Side-chain substitutions in a minibinder against anti-sigma F factor antagonist

The site on anti-sigma F factor antagonist posed a mixed chemical problem. Its largely helical surface combined glycines and serines, which leave the backbone exposed, with hydrophobic side chains and positively charged arginines and lysine. A binder had to cover the nonpolar surface while accommodating polar and charged groups that are costly to strip of water.

Target sequence: MLNVECSMNNRSMIIKIQGEIDHHTSEMIREKIDKAYERYNAKNMIFDFSDILFMDSSGIGVIMGRYRNSSQKGGHVAVVHLQPQIERVFQLSGLHKIIHQFDSIDEAIKMLQ

Starting minibinder, 87 residues: MPEEIFEFFELLEEPESYSLASELLEHELLRLEEGLSPEDAFKAVEEYAKNSGDEKLKEYFEKNRDKLEKYLVAFGKWLEEIRRENQ

Modelled complex:
Amino acid sequence: MLNVECSMNNRSMIIKIQGEIDHHTSEMIREKIDKAYERYNAKNMIFDFSDILFMDSSGIGVIMGRYRNSSQKGGHVAVVHLQPQIERVFQLSGLHKIIHQFDSIDEAIKMLQ
Amino acid sequence: MPEEIFEFFELLEEPESYSLASELLEHELLRLEEGLSPEDAFKAVEEYAKNSGDEKLKEYFEKNRDKLEKYLVAFGKWLEEIRRENQ
Repeated sequence: MLNVECSMNNRSMIIKIQGEIDHHTSEMIREKIDKAYERYNAKNMIFDFSDILFMDSSGIGVIMGRYRNSSQKGGHVAVVHLQPQIERVFQLSGLHKIIHQFDSIDEAIKMLQ
Repeated sequence: MPEEIFEFFELLEEPESYSLASELLEHELLRLEEGLSPEDAFKAVEEYAKNSGDEKLKEYFEKNRDKLEKYLVAFGKWLEEIRRENQ
């Protein structure tokens, strides 16, 4: 069961993903995030993974594509509440070098300005 | 970030093929973790695709072989540079 919620706080769009990011869900996740990102005219993106259950390599593509979009506007991408079950994918893919990691949404917003 | 990496990210956004591209990336990452060079990791990905029972994956790889070689080798080299900078 997948749910994607997008909201704004300051200049950052917060993306809460509940459920699984895989080959079956990634297209819908991309579309929802991109539509909200344009509608809000956001700069930064913060992925809230507090309720994520699973992520495979298709999730790498979702995040990398959003990093590209944000970088073109001078923004940043961060993750909060990184869960143990997806931490290895982050490390192996090099995402930890391009995606900021914080302990909380409030910390991420403060550090991203 | 090398331009090839940026182009690879765009490939991972193509709706018709991003699931197939992601599967190949996953295999590439596993081989790099095992210690293969970027070039040898791509050779392993090529063998994986050619021996796949998934005809769509075989066709996708063959259609895009040169592009995939360029991107996956560049991606592997980028990962080596990132890991070296963290040491």

All structures and binding outcomes here were computed, with no affinity measurements behind them. Each round altered the best design so far and was compared with it, and substitutions were carried forward only where stated. Residues belong to the binder unless marked as the target's.

Round 1. Lysine in place of Arg83 gave a predicted loss. The arginine, in helix 4, had only grazed target Leu92, and the variant could not be placed reliably on the target. Since the positive charge was preserved, arginine's reach or hydrogen bonding may have mattered, although its marginal contact explained little.

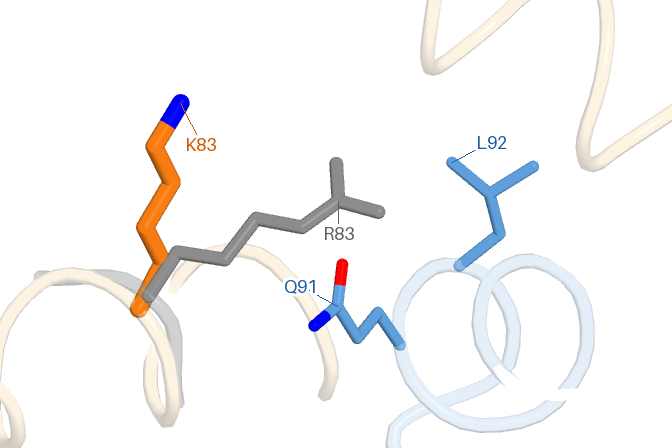
Lysine in place of Arg83, overlaid on the earlier pose near target Gln91 and Leu92, with the old side chain in gray, the new one in orange and target residues in blue. These views use one predicted model apiece and draw its polar contacts as dashes; some don't hold up in repeat predictions, and the text doesn't count them.

Round 2. Tyrosine in place of Leu29 was expected to reduce affinity greatly. From helix 2, the leucine had lightly touched target Ile60, Leu92 and Ser93. No dependable binding geometry emerged with tyrosine, whose larger ring and polar hydroxyl may have been hard to fit into this mostly nonpolar space.

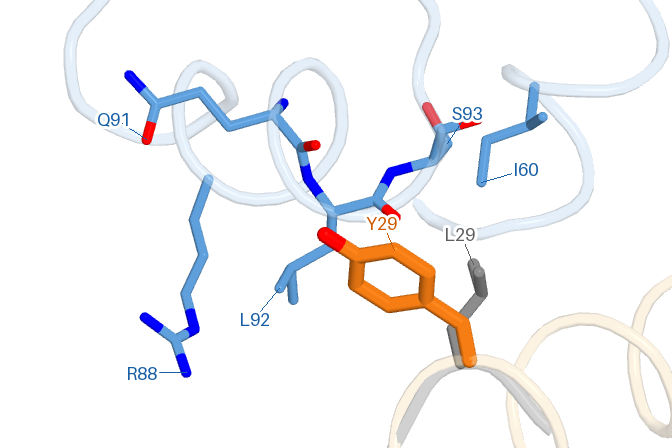
Tyrosine in place of Leu29, overlaid on the earlier pose beside target Ile60, Leu92 and Ser93.

Round 3. With tryptophan in place of Glu33, the design was predicted to bind much worse. This helix 2 glutamate had formed a salt bridge with target Arg88 and rested against target Leu92. The variant's placement was uncertain, and because the indole removed a charge while adding bulk, this round could not separate the two effects.

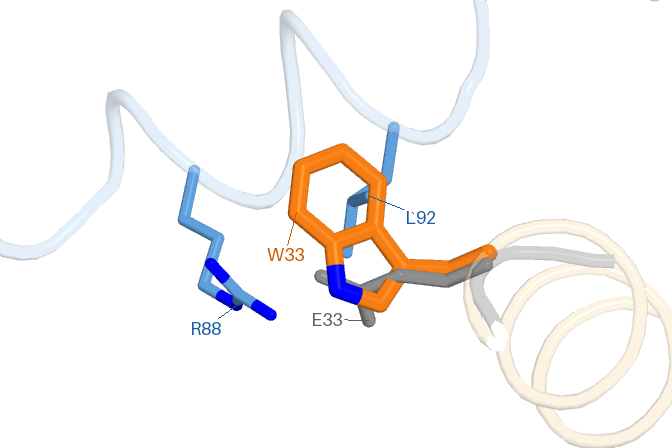
Tryptophan in place of Glu33, overlaid on the earlier pose beside target Arg88 and Leu92.

Round 4. Glutamate in place of Leu25, together with methionine in place of Arg83, produced a large predicted loss. Leu25 in helix 2 had brushed target Ile60, as Arg83 had target Leu92, and no convincing complex was obtained afterwards. A carboxylate beside a hydrophobic side chain could be costly, but either substitution might have been responsible.

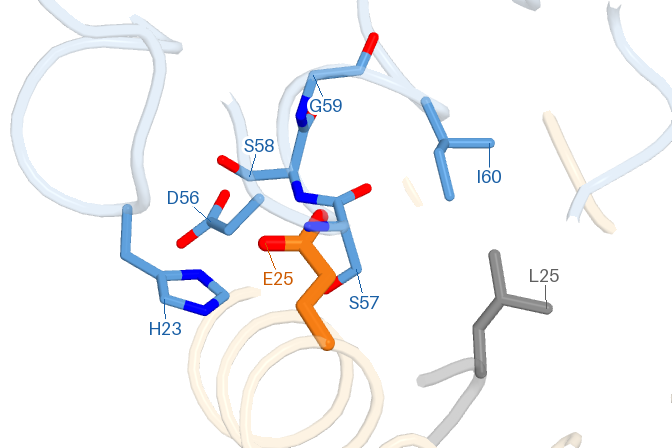
Glutamate in place of Leu25, overlaid on the earlier pose near target Asp56, Ser57 and Ile60.

Round 5. Glutamine in place of Phe6 and valine in place of Trp78 were expected to hurt binding severely. Phe6 in helix 1 had lain against target Arg68, while Trp78 in helix 4 had skimmed target Ser93, Gly94 and Ile98. The variant had no well-defined position. Losing both aromatic rings may have weakened the interface, the binder's own packing, or both.

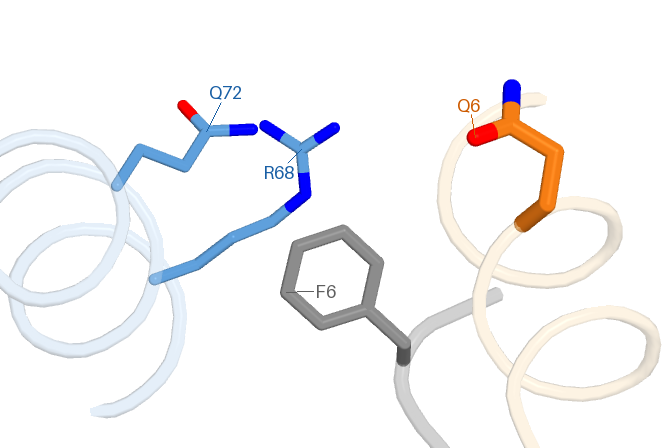
Glutamine in place of Phe6, overlaid on the earlier pose near target Arg68 and Gln72.

Round 6. Arginine in place of Met1, combined with glutamine in place of Glu33, led to a large predicted loss. Met1, in the N-terminal loop, had packed against target Ile98, a hydrophobic neighbor that probably suited a charged side chain poorly. Glutamine could not retain the salt bridge to target Arg88. With no reliable complex, the share of each substitution remained unknown.

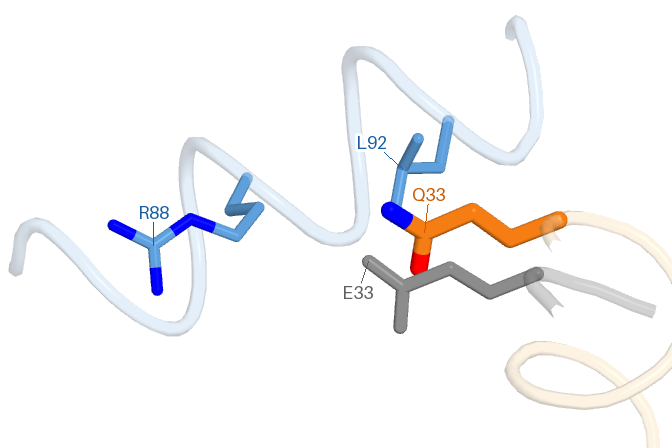
Glutamine in place of Glu33, with target Arg88 and Leu92.

Round 7. A variant with glutamine in place of Leu12 and tryptophan in place of Glu33 was predicted to bind far worse. Leu12 in helix 1 had covered target Gly61 and hydrogen-bonded through its backbone to target Arg30. The new contacts could not be established. Tryptophan alone had been very unfavorable in round 3, so little could be inferred about the glutamine.

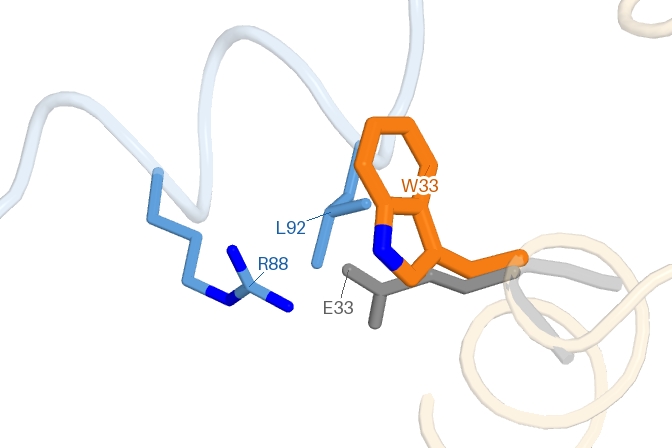
Tryptophan in place of Glu33, superimposed on the earlier pose with target Arg88 and Leu92.

Round 8. Tyrosine in place of Phe75 and aspartate in place of Asn86 were expected to enhance affinity. Both lay in helix 4. Phe75 had scarcely reached target Ser93, whereas tyrosine, with its added hydroxyl, hydrogen-bonded to that residue's backbone. Asn86 had hydrogen-bonded to target Lys97; aspartate formed a salt bridge with it and a hydrogen bond to target His96. Elsewhere, Ser19 lost its packing against target His23. Either new polar pairing could have supplied the gain, and both substitutions were carried forward.

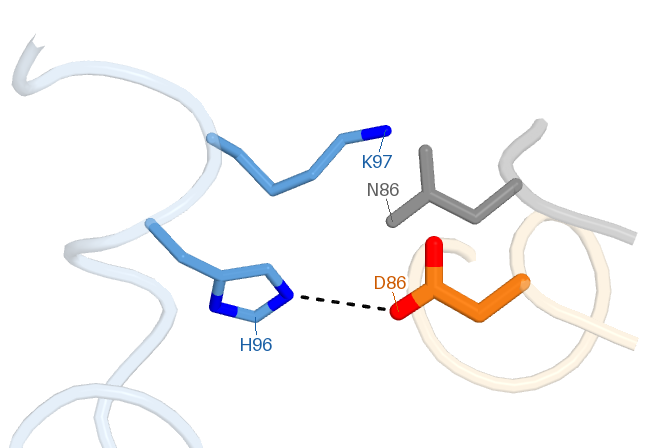
Aspartate in place of Asn86, with target His96 and Lys97.

Round 9. Leucine in place of Met1, along with valine in place of Arg83, brought a large predicted loss. Leucine kept the contact with target Ile98 and added target Tyr67, while valine made no lasting contact where arginine had grazed target Leu92. The binder also sat differently on the target, so the added contact was no evidence of a better local fit.

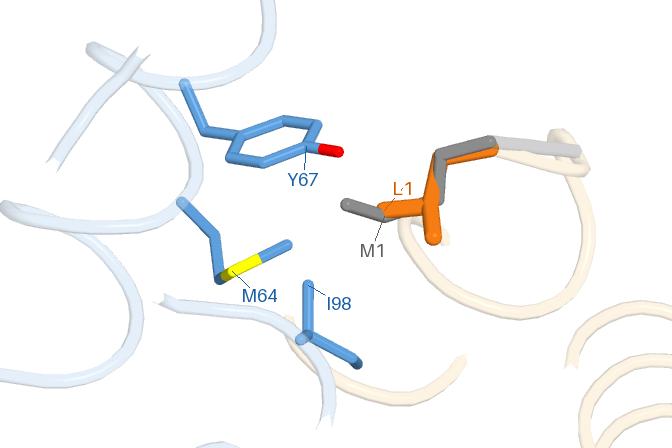
Leucine in place of Met1 near target Met64, Tyr67 and Ile98, with the old binder overlaid on the new pose.

Round 10. Alanine in place of Glu26 and glycine in place of Tyr75 were expected to reduce affinity sharply. Glu26 in helix 2 had packed against and hydrogen-bonded to target Ser57, despite lying near the like charge of target Asp56. Tyr75 had bonded to the backbone of target Ser93. The variant could not be positioned with confidence. Any relief of repulsion was presumably outweighed by lost side-chain contacts or by glycine's tendency to loosen a helix.

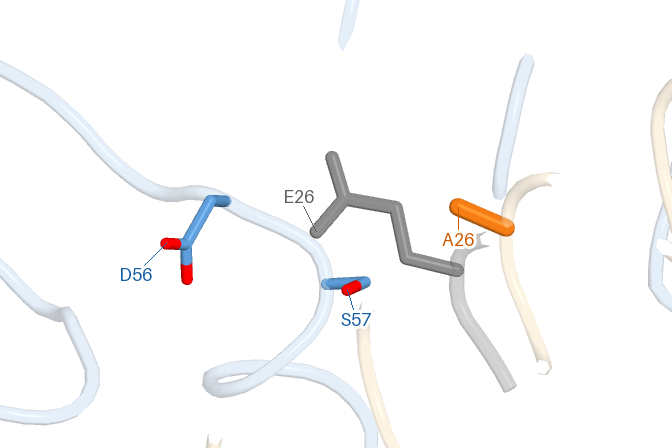
Alanine in place of Glu26, with target Asp56 and Ser57.

Round 11. With valine in place of Met1, the predicted loss was large. Methionine had reached target Ile98, but no trustworthy arrangement was found with the shorter, branched valine. Hydrophobic character alone therefore seemed insufficient at the N terminus.

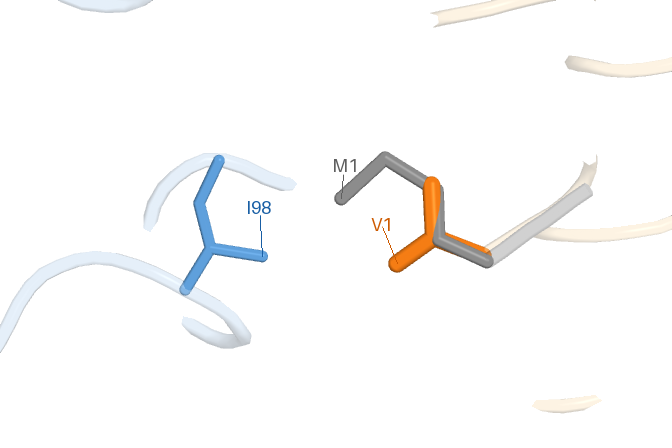
Valine in place of Met1, overlaid on the earlier pose beside target Ile98.

Round 12. Lysine in place of Leu25 was expected to hurt binding greatly. In the best design so far, leucine packed against target Ile60; lysine lay against target Ser57 instead. Met1, Ser19 and Ser22 gained contacts with target Met64, His23 and Ser58, respectively, but Leu12 lost its backbone hydrogen bond to target Arg30 and Glu13 left target Gly65. The additions apparently could not offset these losses and the exchange of a hydrophobic contact for a charged side chain.

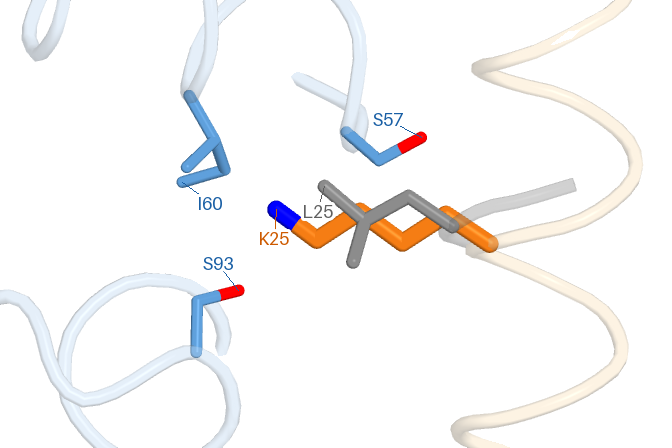
Lysine in place of Leu25, with target Ser57, Ile60 and Ser93.

Round 13. With alanine in place of Ser19 and lysine in place of Arg83, the design was predicted to bind much worse. Ser19 in helix 2 had made only glancing contact with target His23, as had Arg83 with target Leu92. The binder adopted another pose, in which neither replacement consistently met the target. Lysine had already been unfavorable alone, but these peripheral contacts did not explain the size of the loss.

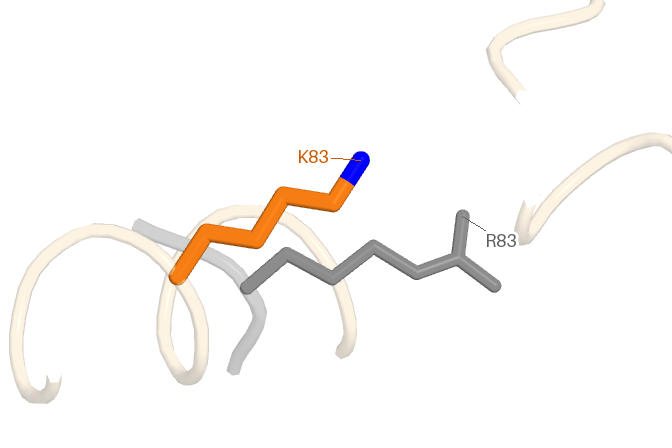
Lysine in place of Arg83, with the old binder overlaid on the new pose and no target residue near enough to be drawn.

Round 14. Lysine in place of Leu79 resulted in a large predicted loss. This helix 4 leucine had rested on target Ser93, and the variant yielded no credible binding mode. The position may have been too enclosed for an ammonium group, which needs water or polar partners.

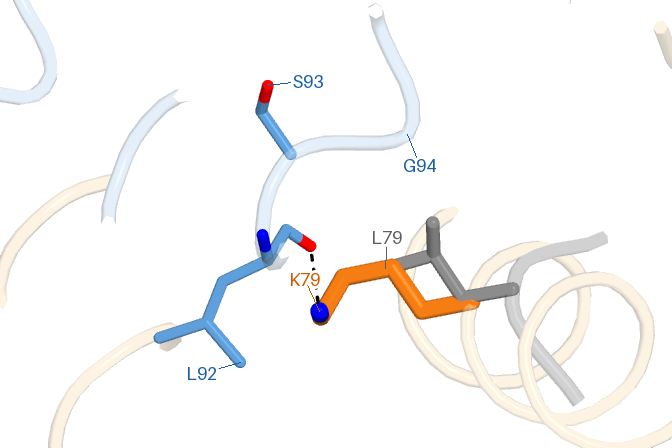
Lysine in place of Leu79, with target Leu92, Ser93 and Gly94.

Round 15. Methionine in place of Leu12 was expected to enhance affinity greatly. Leucine's backbone hydrogen bond to target Arg30 gave way to faint contacts with target Arg30 and Gly61. Glu13 also left target Gly65, and Ser22 lost its backbone hydrogen bond to target Ser57. However, Phe9 gained packing against target Ile60 and Gly61, and Met1 against target Met64. The flexible, unbranched methionine may have helped indirectly, by letting helix 1 settle onto the nonpolar surface. It was carried forward.

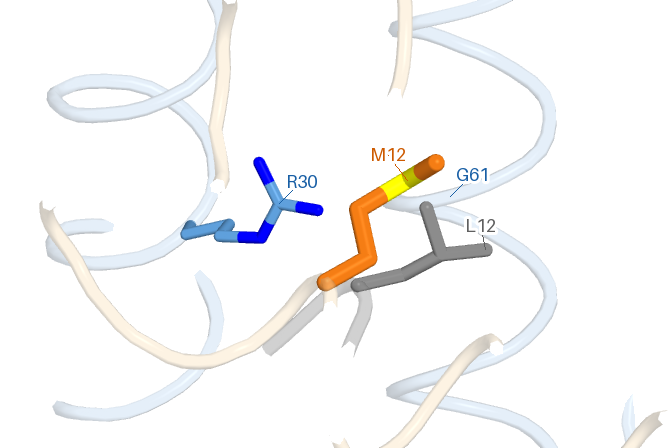
Methionine in place of Leu12, with target Arg30 and Gly61.

Round 16. Valine in place of Met1, now in the design carrying Met12, gave a large predicted loss. Met1 had spanned target Met64 and Ile98, and valine again left the binder's placement unresolved. The agreement with round 11 suggested that methionine's length and flexibility mattered here.

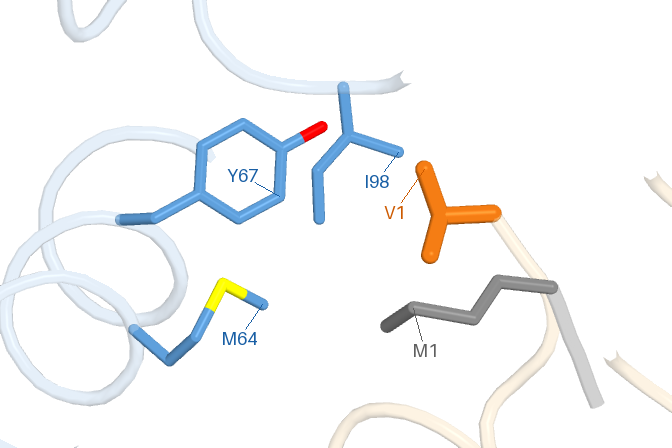
Valine in place of Met1, with target Met64, Tyr67 and Ile98.

Round 17. Alanine in place of Glu33 produced a predicted gain. The salt bridge to target Arg88 disappeared, while contact with target Leu92 remained. Met12 now packed against target Gly61, and Tyr18 in helix 2 moved its packing from target Glu27 to target Ser26 and hydrogen-bonded to the backbone of target Ser58. Glu13 lost its packing against target Arg30 but escaped the like charge of target Asp34. A small, helix-favoring residue may have allowed better seating, which would implicate bulk more than lost charge in round 3. Alanine was retained.

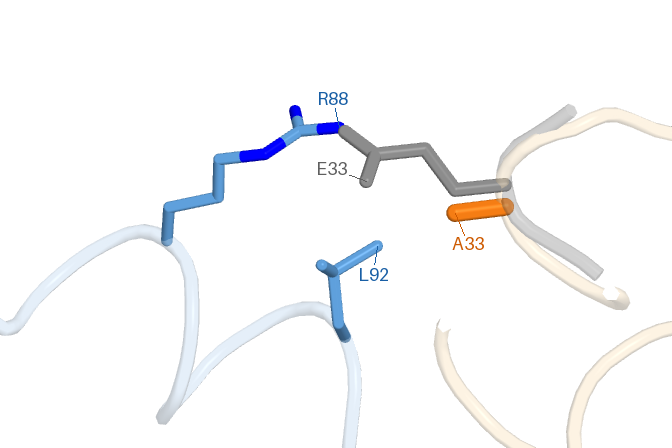
Alanine in place of Glu33, with target Arg88 and Leu92.

Round 18. With glycine in place of Phe6, the design was predicted to bind worse. The ring had lain against target Tyr67 and Arg68, whereas glycine hardly reached the arginine, and Glu3 lost its salt bridge to that residue. Tyr18 reverted to its earlier contacts, while Glu13 and Ser22 regained interactions with target Arg30 and Ser57, respectively. The ring probably both covered target surface and steadied helix 1.

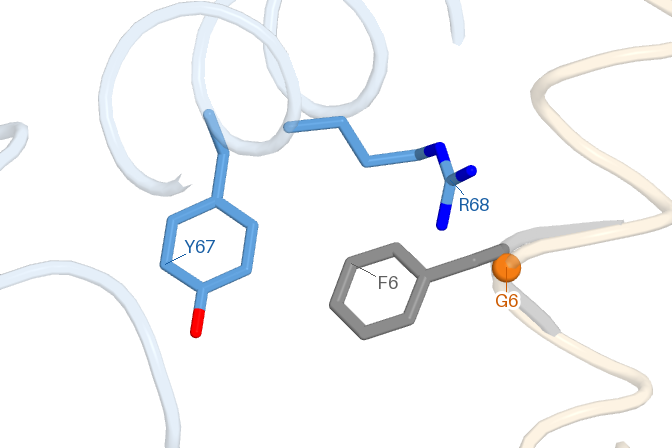
Glycine in place of Phe6, with target Tyr67 and Arg68.

Round 19. Alanine in place of Leu25 and leucine in place of Ile82 were expected to reduce affinity greatly. Leu25 had by then rested against target Ser57, but alanine made no persistent contact. In helix 4, Leu82 kept isoleucine's contact with target Lys97 and added target Gly94. Met12 and Tyr18 both lost their packing against target Gly61, and Ser22 its hydrogen bond to target Ser58. Shortening residue 25 may have loosened this region, although neither substitution was tested alone.

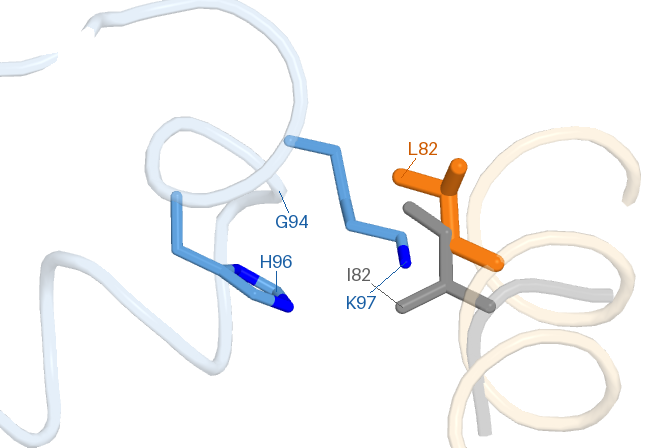
Leucine in place of Ile82, with target Gly94, His96 and Lys97.

The best design overall came from round 17 and was predicted to bind far better than the start, with a confidently modelled interface. It carried methionine in place of Leu12, alanine in place of Glu33, tyrosine in place of Phe75 and aspartate in place of Asn86.

Final sequence: MPEEIFEFFELMEEPESYSLASELLEHELLRLAEGLSPEDAFKAVEEYAKNSGDEKLKEYFEKNRDKLEKYLVAYGKWLEEIRREDQ

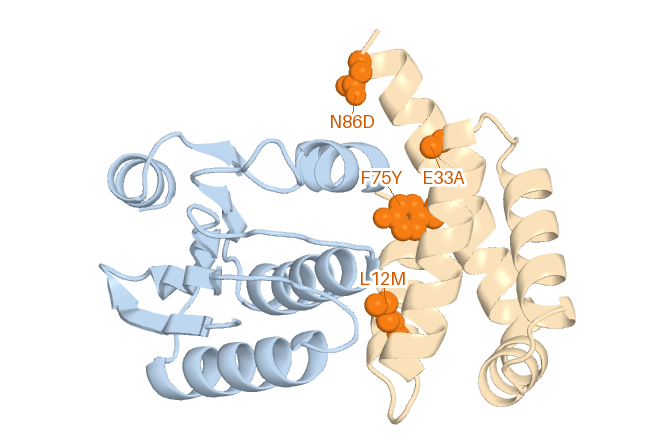
The final complex, with the target in pale blue, the binder in pale orange and the side chains that differ from the start as orange spheres.

Taken together, the predictions favored hydrophobic cover over two stretches of the target. Flexible methionines at positions 1 and 12 and aromatic rings at 6 and 9 lay along target Ile60 to Arg68. Leu29, the small Ala33, Trp78, Leu79 and Ile82 covered the stretch from target Leu92 to Ile98, while Leu25 rested on target Ser57.

The favored design also satisfied the target's polar groups. Tyr18, Ser22 and Glu26 hydrogen-bonded around target Ser57 and Ser58, and Tyr75 reached the backbone of target Ser93. Acidic side chains met the basic ones: Glu3 and Glu10 paired with target Arg68, Glu13 with target Arg30 and Arg66, and Glu85 and Asp86 with target Lys97. Many of these positions were never varied alone, so their importance was inferred from modelled contacts, and the salt bridge to target Arg88 was dispensable. The predictions argued against lysine at 25, 79 or 83, bulky aromatics at 29 or 33, valine at 1 and glycine at 6.